# Mutating a nanobody against pyridoxamine 5'-phosphate oxidase

The target is pyridoxamine 5'-phosphate oxidase from Prauserella.

Target sequence: MSDADIRRIDELSTSAALRLLGTVSFGRVAFTLHALPAIRPATHVLDEGDVIIRSHSGSELNSAVGQIVAYEAGVISPEDHLGWSVSVTGKAELVSGSAAERCELLLRPWSGLRPGALIRIPPEFVSGYALRNGTP

Starting nanobody, numbered sequentially along the chain: QVQLVESGGGLVQVGGSLRLSCVVSGSNFENSFVGWYRQAPGKRREMVADILLDDSIDYAGSVKGRFTISRDNAKKTSYLQMNNVKPEDTGVYYCRLLGAEFYWGQGTQVTVSS

Here is the predicted structure of the unmutated complex.
Amino acid sequence: MSDADIRRIDELSTSAALRLLGTVSFGRVAFTLHALPAIRPATHVLDEGDVIIRSHSGSELNSAVGQIVAYEAGVISPEDHLGWSVSVTGKAELVSGSAAERCELLLRPWSGLRPGALIRIPPEFVSGYALRNGTP
Amino acid sequence: QVQLVESGGGLVQVGGSLRLSCVVSGSNFENSFVGWYRQAPGKRREMVADILLDDSIDYAGSVKGRFTISRDNAKKTSYLQMNNVKPEDTGVYYCRLLGAEFYWGQGTQVTVSS
């Protein structure tokens, strides 16, 4: 059996996972909306160790404030499906004060859309996985 | 944009050594998985060595103990030191960057002569 025919999933350390998350700016947030699970696209930055997100699909994400939510971003190669996925779980909070000022400049609204709230997700639980070619 | 430029390939005698380099420009190199792959004629491209973000290293069984992968984040360069080469090491060697971006180099030929 050649190494090229084996796929495996390796767990990433918390620090490696957060470093990867910081290399991209787009993901999806999972939360409860009208008593059902919902997933919505969002953009993010890392600020002072927290994940700061903004939704570009209207005000639905405002209802996530106060919930435990999950934010996931990842990159999967379409050619060989290798890549990584990182999720951060924490209690969603509104961003205010100096953090809001910093993050507003970094998370500019898409043209033509009303900006959603800036939401902080402290990384209370972080999981990350690398999809790689196999081991012996 | 992002470029991966391999160098150091060529003809090497059995038992000899060769060092491949891959210089990366225009990317967040330090926050990417870096690897070397190879493809012999008529065979699939196979992993040779990878460096993970926690600096752990993985080698294909066929090269373990003979090849060494390393990286220099300041120079945005990945290296593959090939020692005690064998005829089955002949092939095109590609560097790969996997992080926010997916890139293959164009490859550098290594030919092991007896």
């Amino acid at each position: 059996m050649s190494d090229a025919d084996i796929r495996r999933i390796d767990e990433l350390s918390t620090s490696a996972a957060l470093r990867l998350l910081g290399t991209v700016s787009f993901g999806r947030v999972a939360f409860t909306l009208h008593a059902l699970p919902a997933i919505r696209p969002a953009t993010h930055v890392l600020d002072e160790g927290d994940v700061i997100i903004r939704s570009h699909s209207g005000s639905e994400l405002n209802s996530a404030v106060g919930q435990i939510v999950a934010y996931e971003a990842g990159v999967i190669s379409p050619e060989d499906h290798l890549g990584w996925s990182v999720s951060v779980t924490g209690k969603a909070e509104l961003v205010s004060g100096s953090a809001a000022e910093r993050c507003e400049l970094l998370l500019r609204p898409w043209s033509g859309l009303r900006p959603g709230a800036l939401i902080r997700i402290p990384p209370e639980f972080v999981s990350g996985y690398a999809l790689r070619n196999g081991t012996p | 944009q992002v470029q991966l430029v391999e160098s150091g390939g060529g003809l090497v005698q059995v038992g000899g050594s060769l060092r491949l380099s891959c210089v990366v420009s225009g990317s967040n190199f330090e926050n990417s998985f870096v690897g070397w792959y190879r493809q012999a004629p008529g065979k699939r491209r196979e992993m040779v060595a990878d460096i993970l973000l926690d600096d752990s290293i993985d080698y294909a069984g066929s090269v373990k103990g003979r090849f060494t992968i390393s990286r220099d984040n300041a120079k945005k360069t990945s290296y593959l030191q090939m020692n005690n080469v064998k005829p089955e090491d002949t092939g095109v060697y590609y560097c790969r960057l996997l992080g926010a971006e997916f890139y293959w180099g164009q490859g550098t030929q290594v030919t092991v002569s007896s």

All structures and outcomes here are computed, with binding judged by a model's score rather than by experiment.

## L52I

Binder L52, in CDR2, rests against target R132. The mutant is far superior by the score and becomes the running best. I52 meets the same arginine, so the contacts do not explain why this change in branching helps.

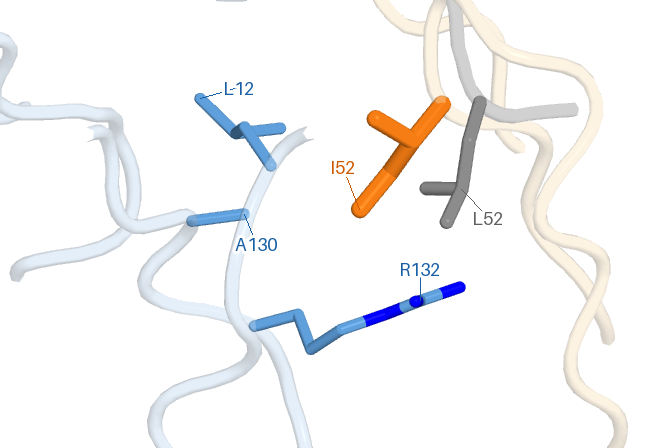
L52I beside target L12, A130 and R132, with the old side chain gray, the new one orange and target residues blue. Each close-up shows one of several predicted models, with close polar atoms joined by dashes; a bond that most other predictions lack is treated as absent in the text.

## S56N

S56, also in CDR2, hydrogen-bonds to target R132. The mutant ranks about the same and is not kept. N56 retains that bond and adds one through its backbone, while binder W104 reaches target E79. Either small polar residue seems adequate here.

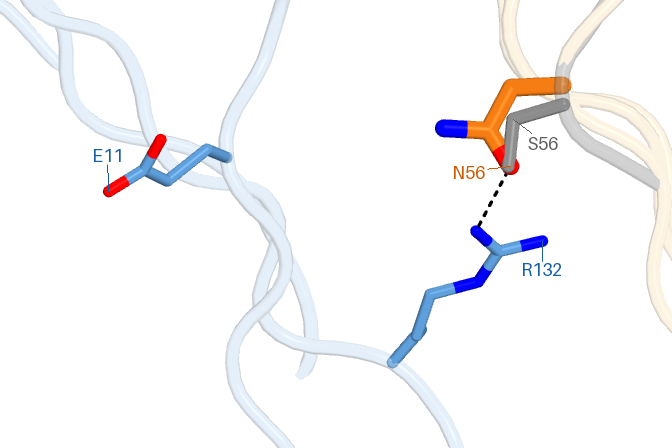
S56N with target E11 and R132.

## L53I + D54P + Y59H + G99Y

In CDR2, L53 lies against the target helix at A16, R19 and L20, D54 bonds to target S13 and contacts A16, and Y59 grazes target T135. In CDR3, the G99 backbone bonds to target W84.

The mutant ranks far worse, and the model cannot place it reliably. Proline removes a polar side chain and tyrosine adds bulk where there was none, but neither effect is isolated.

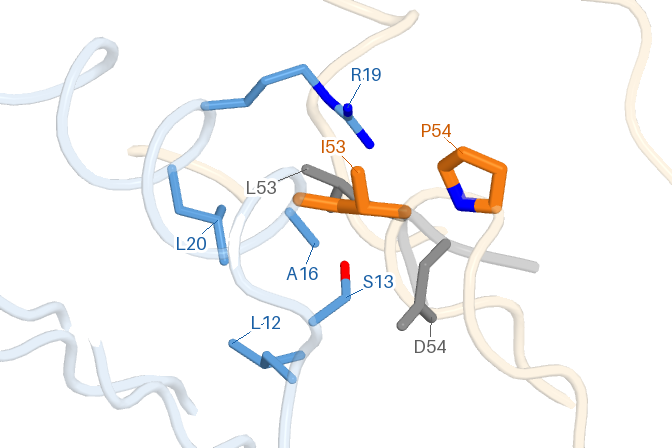
L53I and D54P with target L12, S13, A16, R19 and L20.

## N31M + F33E + L53I + Y59S

In CDR1, N31 bonds to target R19 and touches T23, while F33 covers target L20, W84 and A130. L53 sits on the target helix, and Y59 brushes target T135.

These mutations are predicted to diminish binding sharply, and no dependable complex emerges. One plausible cause is the cost of burying glutamate against a hydrophobic patch.

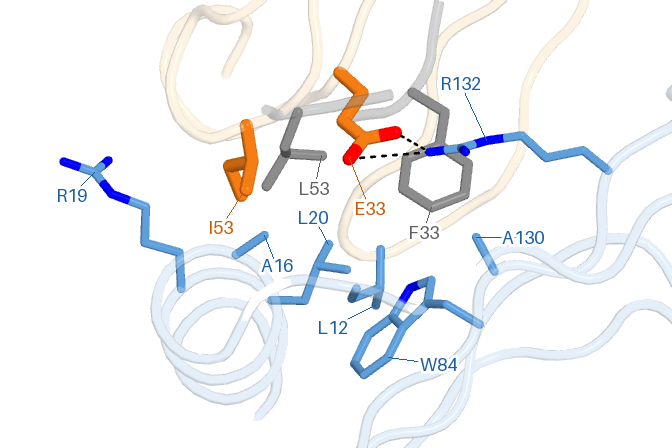
L53I and F33E with target L12, A16, R19, L20, W84, A130 and R132.

## D50Y + D54S + R96Y + G99Q

D50 in CDR2 forms a salt bridge with target R132. R96 in CDR3 forms another with target D80 and bonds to S77. D54 and G99 bond to target S13 and W84, respectively.

The mutant is far inferior by the score, with an uncertain binding mode. Removing both charge pairs could account for this, though the other mutations may contribute.

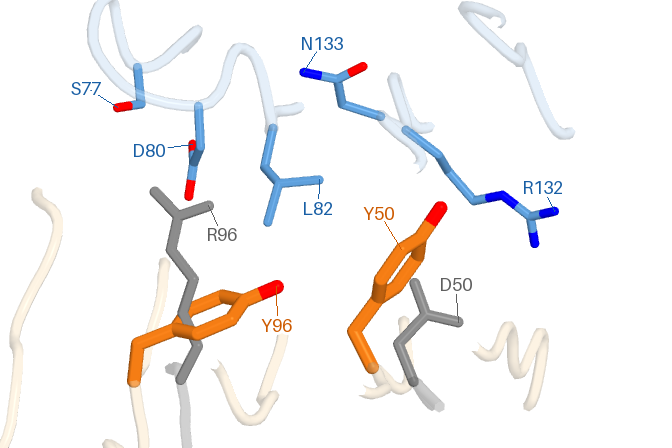
R96Y and D50Y with target S77, D80, L82, R132 and N133.

## S56N + I57P + D58S + L98F

In CDR2, S56 bonds to target R132, I57 skims it, and D58 pairs with target R8. L98 in CDR3 contacts target L82 and G83. The combination is predicted to boost binding, and all four mutations join L52I in the running best.

N56 bonds to target R132 through side chain and backbone, P57 makes only light contact, and F98 leans on target L82. S58 bonds to target R8 and the backbone of N133 and T135. Binder Y59 and K64 gain bonds to the target's T135–P136 tail, although G99 loses its bond to target W84 and F102 leaves target I76. The smaller serine may let the tail settle against CDR2, but no mutation can be credited individually.

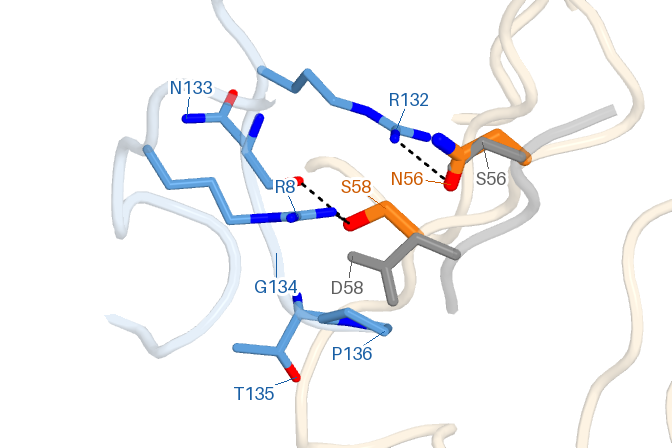
D58S and S56N with target R8 and R132 through P136.

## N31T + F33Y + G99R

N31 engages target R19 and T23, F33 covers the target's hydrophobic patch, and G99 now only brushes target V75 and W84. The mutant ranks far below the running best.

T31 and R99 find no consistent partner, and Y33 merely grazes target L82. Binder E30, D54 and N56 lose hydrogen bonds. New contacts with the target helix, including a salt bridge from binder D55 to R19, apparently cannot compensate.

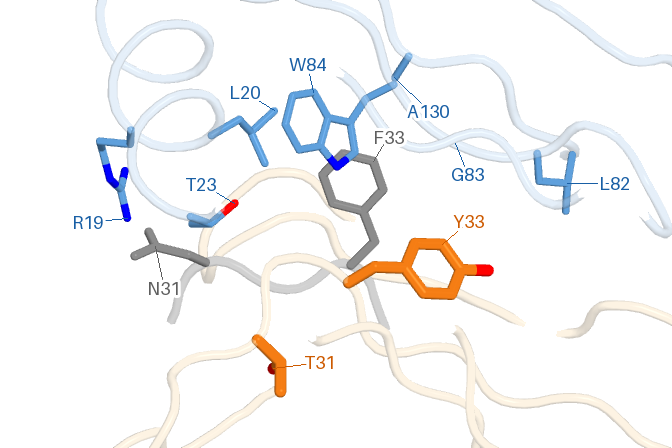
F33Y and N31T with target R19, L20, T23, L82, G83, W84 and A130.

## F33Y + L53P + D54S + R96E

F33 and L53 both contact target L20, D54 bonds to target S13 and pairs with R19, and R96 pairs with target D80. Predicted binding falls steeply, and the model settles on no trustworthy arrangement. Glutamate at 96 would face an acidic target loop, making repulsion one possible cause among several.

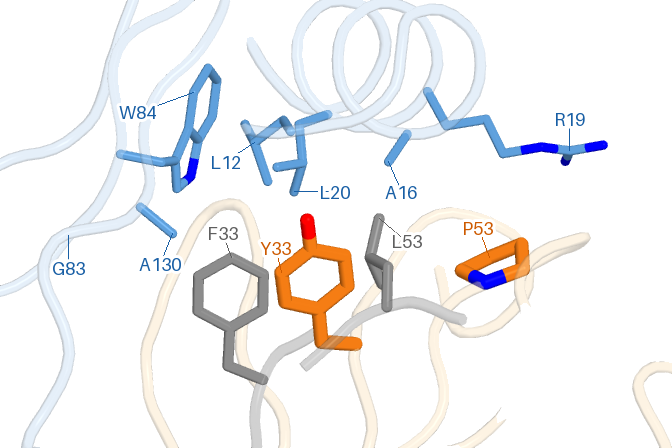
F33Y and L53P with target L12, A16, R19, L20, G83, W84 and A130.

## E30L + S58A + Y59L + R96K

The backbones of E30, in CDR1, and Y59 bond to target R19 and T135, respectively. S58 bonds to target R8, N133 and T135, and R96 pairs with target D80. By the score, the mutant is far inferior.

L30 and L59 keep the backbone bonds, and K96 keeps the salt bridge. A58, lacking a hydroxyl, loses the serine's bonds. That is the most visible loss, though not a proven cause.

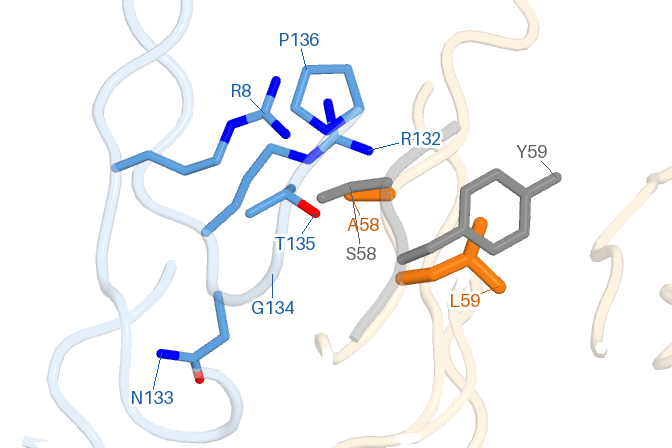
S58A and Y59L with target R8 and R132 through P136.

## E30Q + I52Y + Y59L

E30 and Y59 make backbone bonds to target R19 and T135, and I52 rests against target R132. The mutant ranks worse.

Q30 keeps its bond, but L59 does not. Y52 spreads across target D10, L12, A130 and R132, bonding to the arginine. Meanwhile, binder N56 and S58 each lose a bond, and F33 leaves target W84. The large ring may win its contacts at its neighbors' expense.

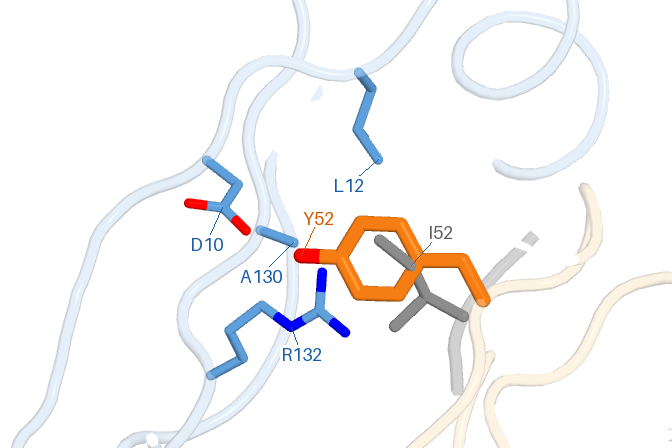
I52Y with target D10, L12, A130 and R132.

## G99V

G99 makes only glancing contact with target V75 and W84. This single mutation is predicted to diminish binding greatly.

V99 touches target T23 and binder F98 gains contacts, but L53 leaves target L20 and D54 loses its bond to target S13. Glycine's small size or backbone freedom probably lets the loops seat together, consistent with the poor showing of mutants carrying tyrosine, glutamine or arginine here.

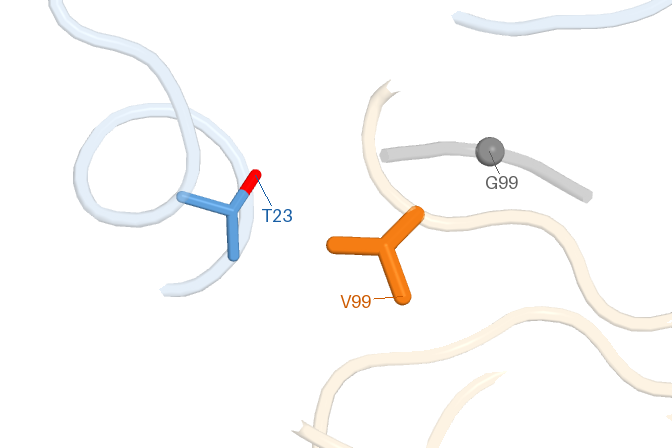
G99V near target T23, with the old binder superimposed on the new pose.

## N31E + S58D + R96Y

N31 contacts target R19 and T23, S58 bonds to target R8 and the N133 and T135 backbone, and R96 pairs with target D80. The mutant ranks far worse.

The binder shifts. D58 forms salt bridges with target R8 and R132 but also approaches the like-charged D10. E31 keeps only target T23, Y96 rests on target L82, and binder D54, N56 and Y59 lose bonds. The new charge pairs seem a poor exchange for these losses.

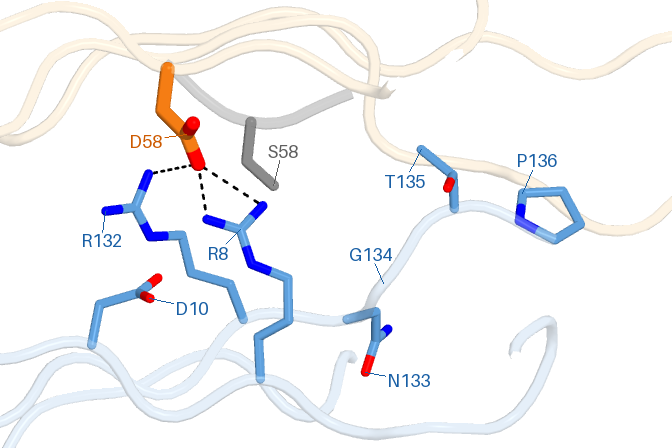
S58D with target R8, D10 and R132 through P136.

## I52F + S58D + F98P

I52 lies against target R132, S58 bonds to target R8 and the C-terminal backbone, and F98 contacts target L82. The mutant is far inferior by the score and cannot be positioned with confidence. Crowding at 52, a lost hydroxyl at 58 and a constrained CDR3 backbone are all possible reasons.

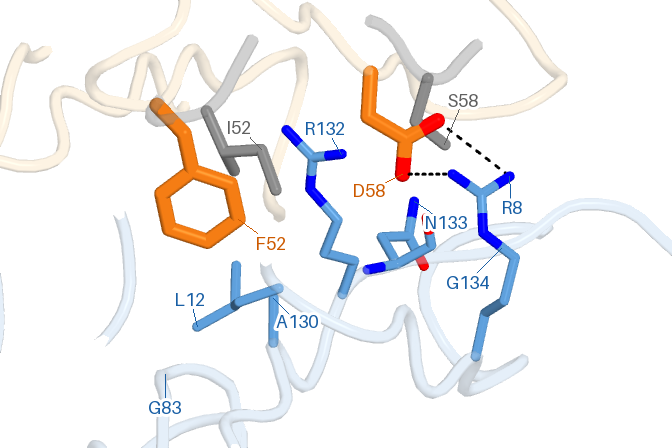
S58D and I52F with target R8, L12, G83, A130, R132, N133 and G134.

## I52Q

I52 contacts target R132. With glutamine, predicted binding is essentially unchanged, so isoleucine stays.

Q52 lies against the same arginine. Binder G99 and F102 regain target W84 and I76, while N56 loses a bond and F98 leaves target L82. Position 52 apparently need not be strictly hydrophobic.

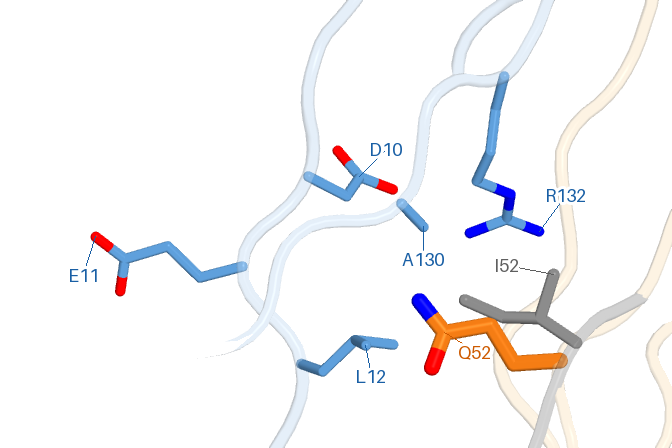
I52Q with target D10, E11, L12, A130 and R132.

## E30Y + D50Q + P57E + F98W

The E30 backbone bonds to target R19, D50 pairs with target R132, P57 brushes target R8, R132 and P136, and F98 contacts target L82. The mutant ranks worse.

Y30 keeps its bond and leans on target R19, W98 stays on target L82, and E57 has no stable partner. Q50 touches target R132 and bonds to the N133 backbone, but the salt bridge is gone, as are both bonds from binder N56. A looser hold on R132 is a plausible explanation.

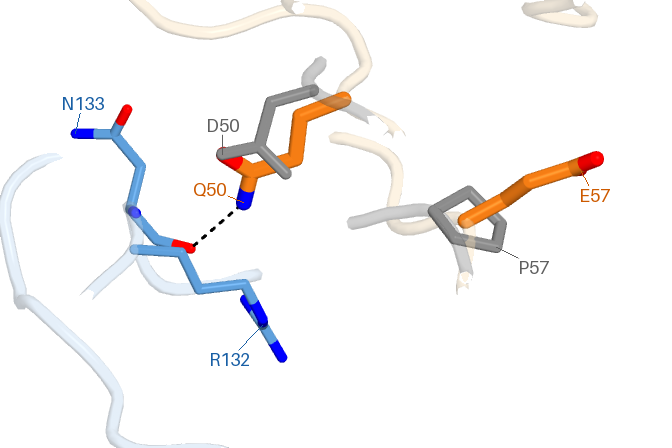
D50Q and P57E with target R132 and N133.

## E30R

E30 bonds to target R19 through its backbone. Arginine here is predicted to diminish binding.

The bond survives, but two positive charges now sit close together, and binder F33, L53 and D54 each lose a contact. The acidic side chain probably suits the surroundings of R19 even without a salt bridge, which also fits the mutants with neutral replacements.

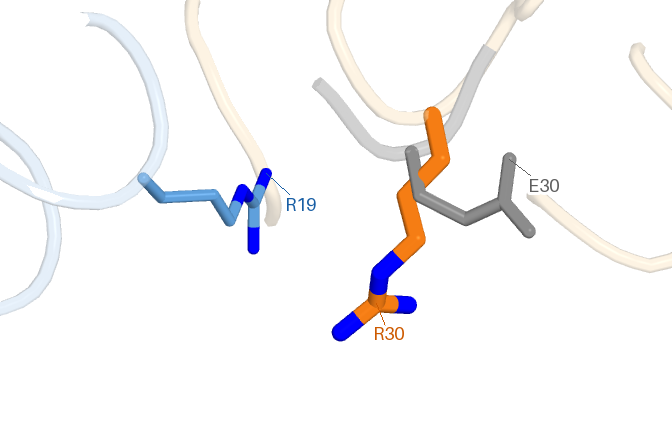
E30R with target R19.

## F33L + I52L + L53P

F33 covers target L20, W84 and A130, I52 meets target R132, and L53 lies against target A16, R19 and L20. The mutant is superior by the score and becomes the running best.

L33 contacts target G83 and W84, L52 touches target L12 and R132, and P53 stays against target R19 and L20 while its backbone bonds to R19. Binder N28 gains target T23 and framework Y37 bonds to target D80, though D54 loses its salt bridge.

Smaller residues at 33 and 53 may allow a closer fit. Context seems important, since this mutant reverses the helpful L52I and includes L53P, previously part of a poorly ranked combination.

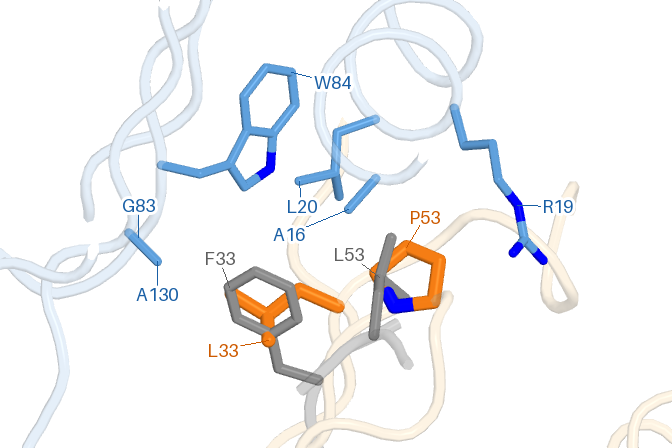
F33L and L53P with target A16, R19, L20, G83, W84 and A130.

## L33W + D55G + N56S + F98A

L33 contacts target G83 and W84, D55 has no regular partner, N56 bonds to target R132, and F98 covers target L82 and G83. The mutant ranks far worse and is dropped.

S56 preserves both bonds, G55 remains unengaged, and W33 additionally reaches target R132. A98 loses contact with the target, and binder N28, Y37 and P53 each lose an interaction. Uncovering target L82 and adding bulk at 33 are the likeliest causes.

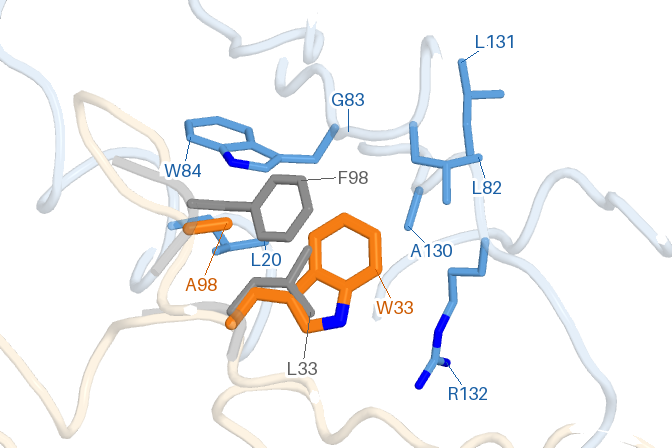
L33W and F98A with target L20, L82, G83, W84, A130, L131 and R132.

## What the target wants from a binder

The best design carries F33L + L53P + S56N + I57P + D58S + L98F. It ranks far better than the start, with a confidently predicted interface.

Final sequence: QVQLVESGGGLVQVGGSLRLSCVVSGSNFENSLVGWYRQAPGKRREMVADILPDDNPSYAGSVKGRFTISRDNAKKTSYLQMNNVKPEDTGVYYCRLFGAEFYWGQGTQVTVSS

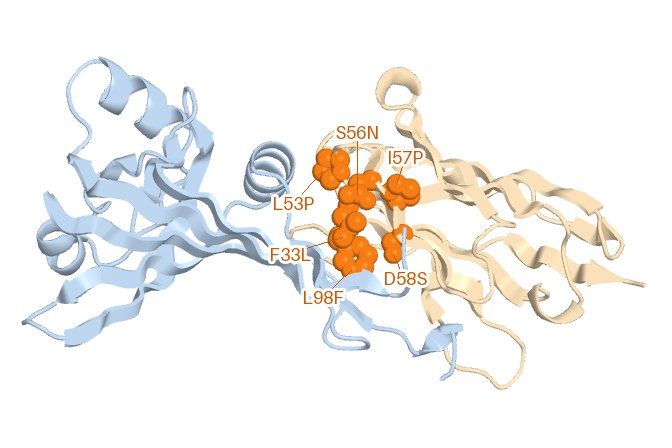
The final complex, with the target pale blue, the binder pale orange and side chains that differ from the start as orange spheres.

Around target R132, the predictions favor an acid at binder position 50, a medium-sized side chain at 52 and a small hydrogen-bonding residue at 56. They also favor serine at 58, which accompanies bonds from binder Y59 and K64 to the target's tail. Along the target helix, binder E30, N31 and P53 engage R19, while binder D54 holds nearby target S13.

The target surface from L82 to W84 appears to want hydrophobic partners, supplied by binder L33 and F98. Binder F102 covers target V75 through P78, and binder R96 and Y37 meet the acidic loop at target E79 and D80.

Single mutants argue most directly for keeping glycine at binder position 99 and avoiding positive charge at 30. More tentatively, because the evidence comes from combinations, the predictions disfavor aromatics at 52, charged or larger aromatic residues at 33, very small residues at 98, and replacing D50, S58 or R96.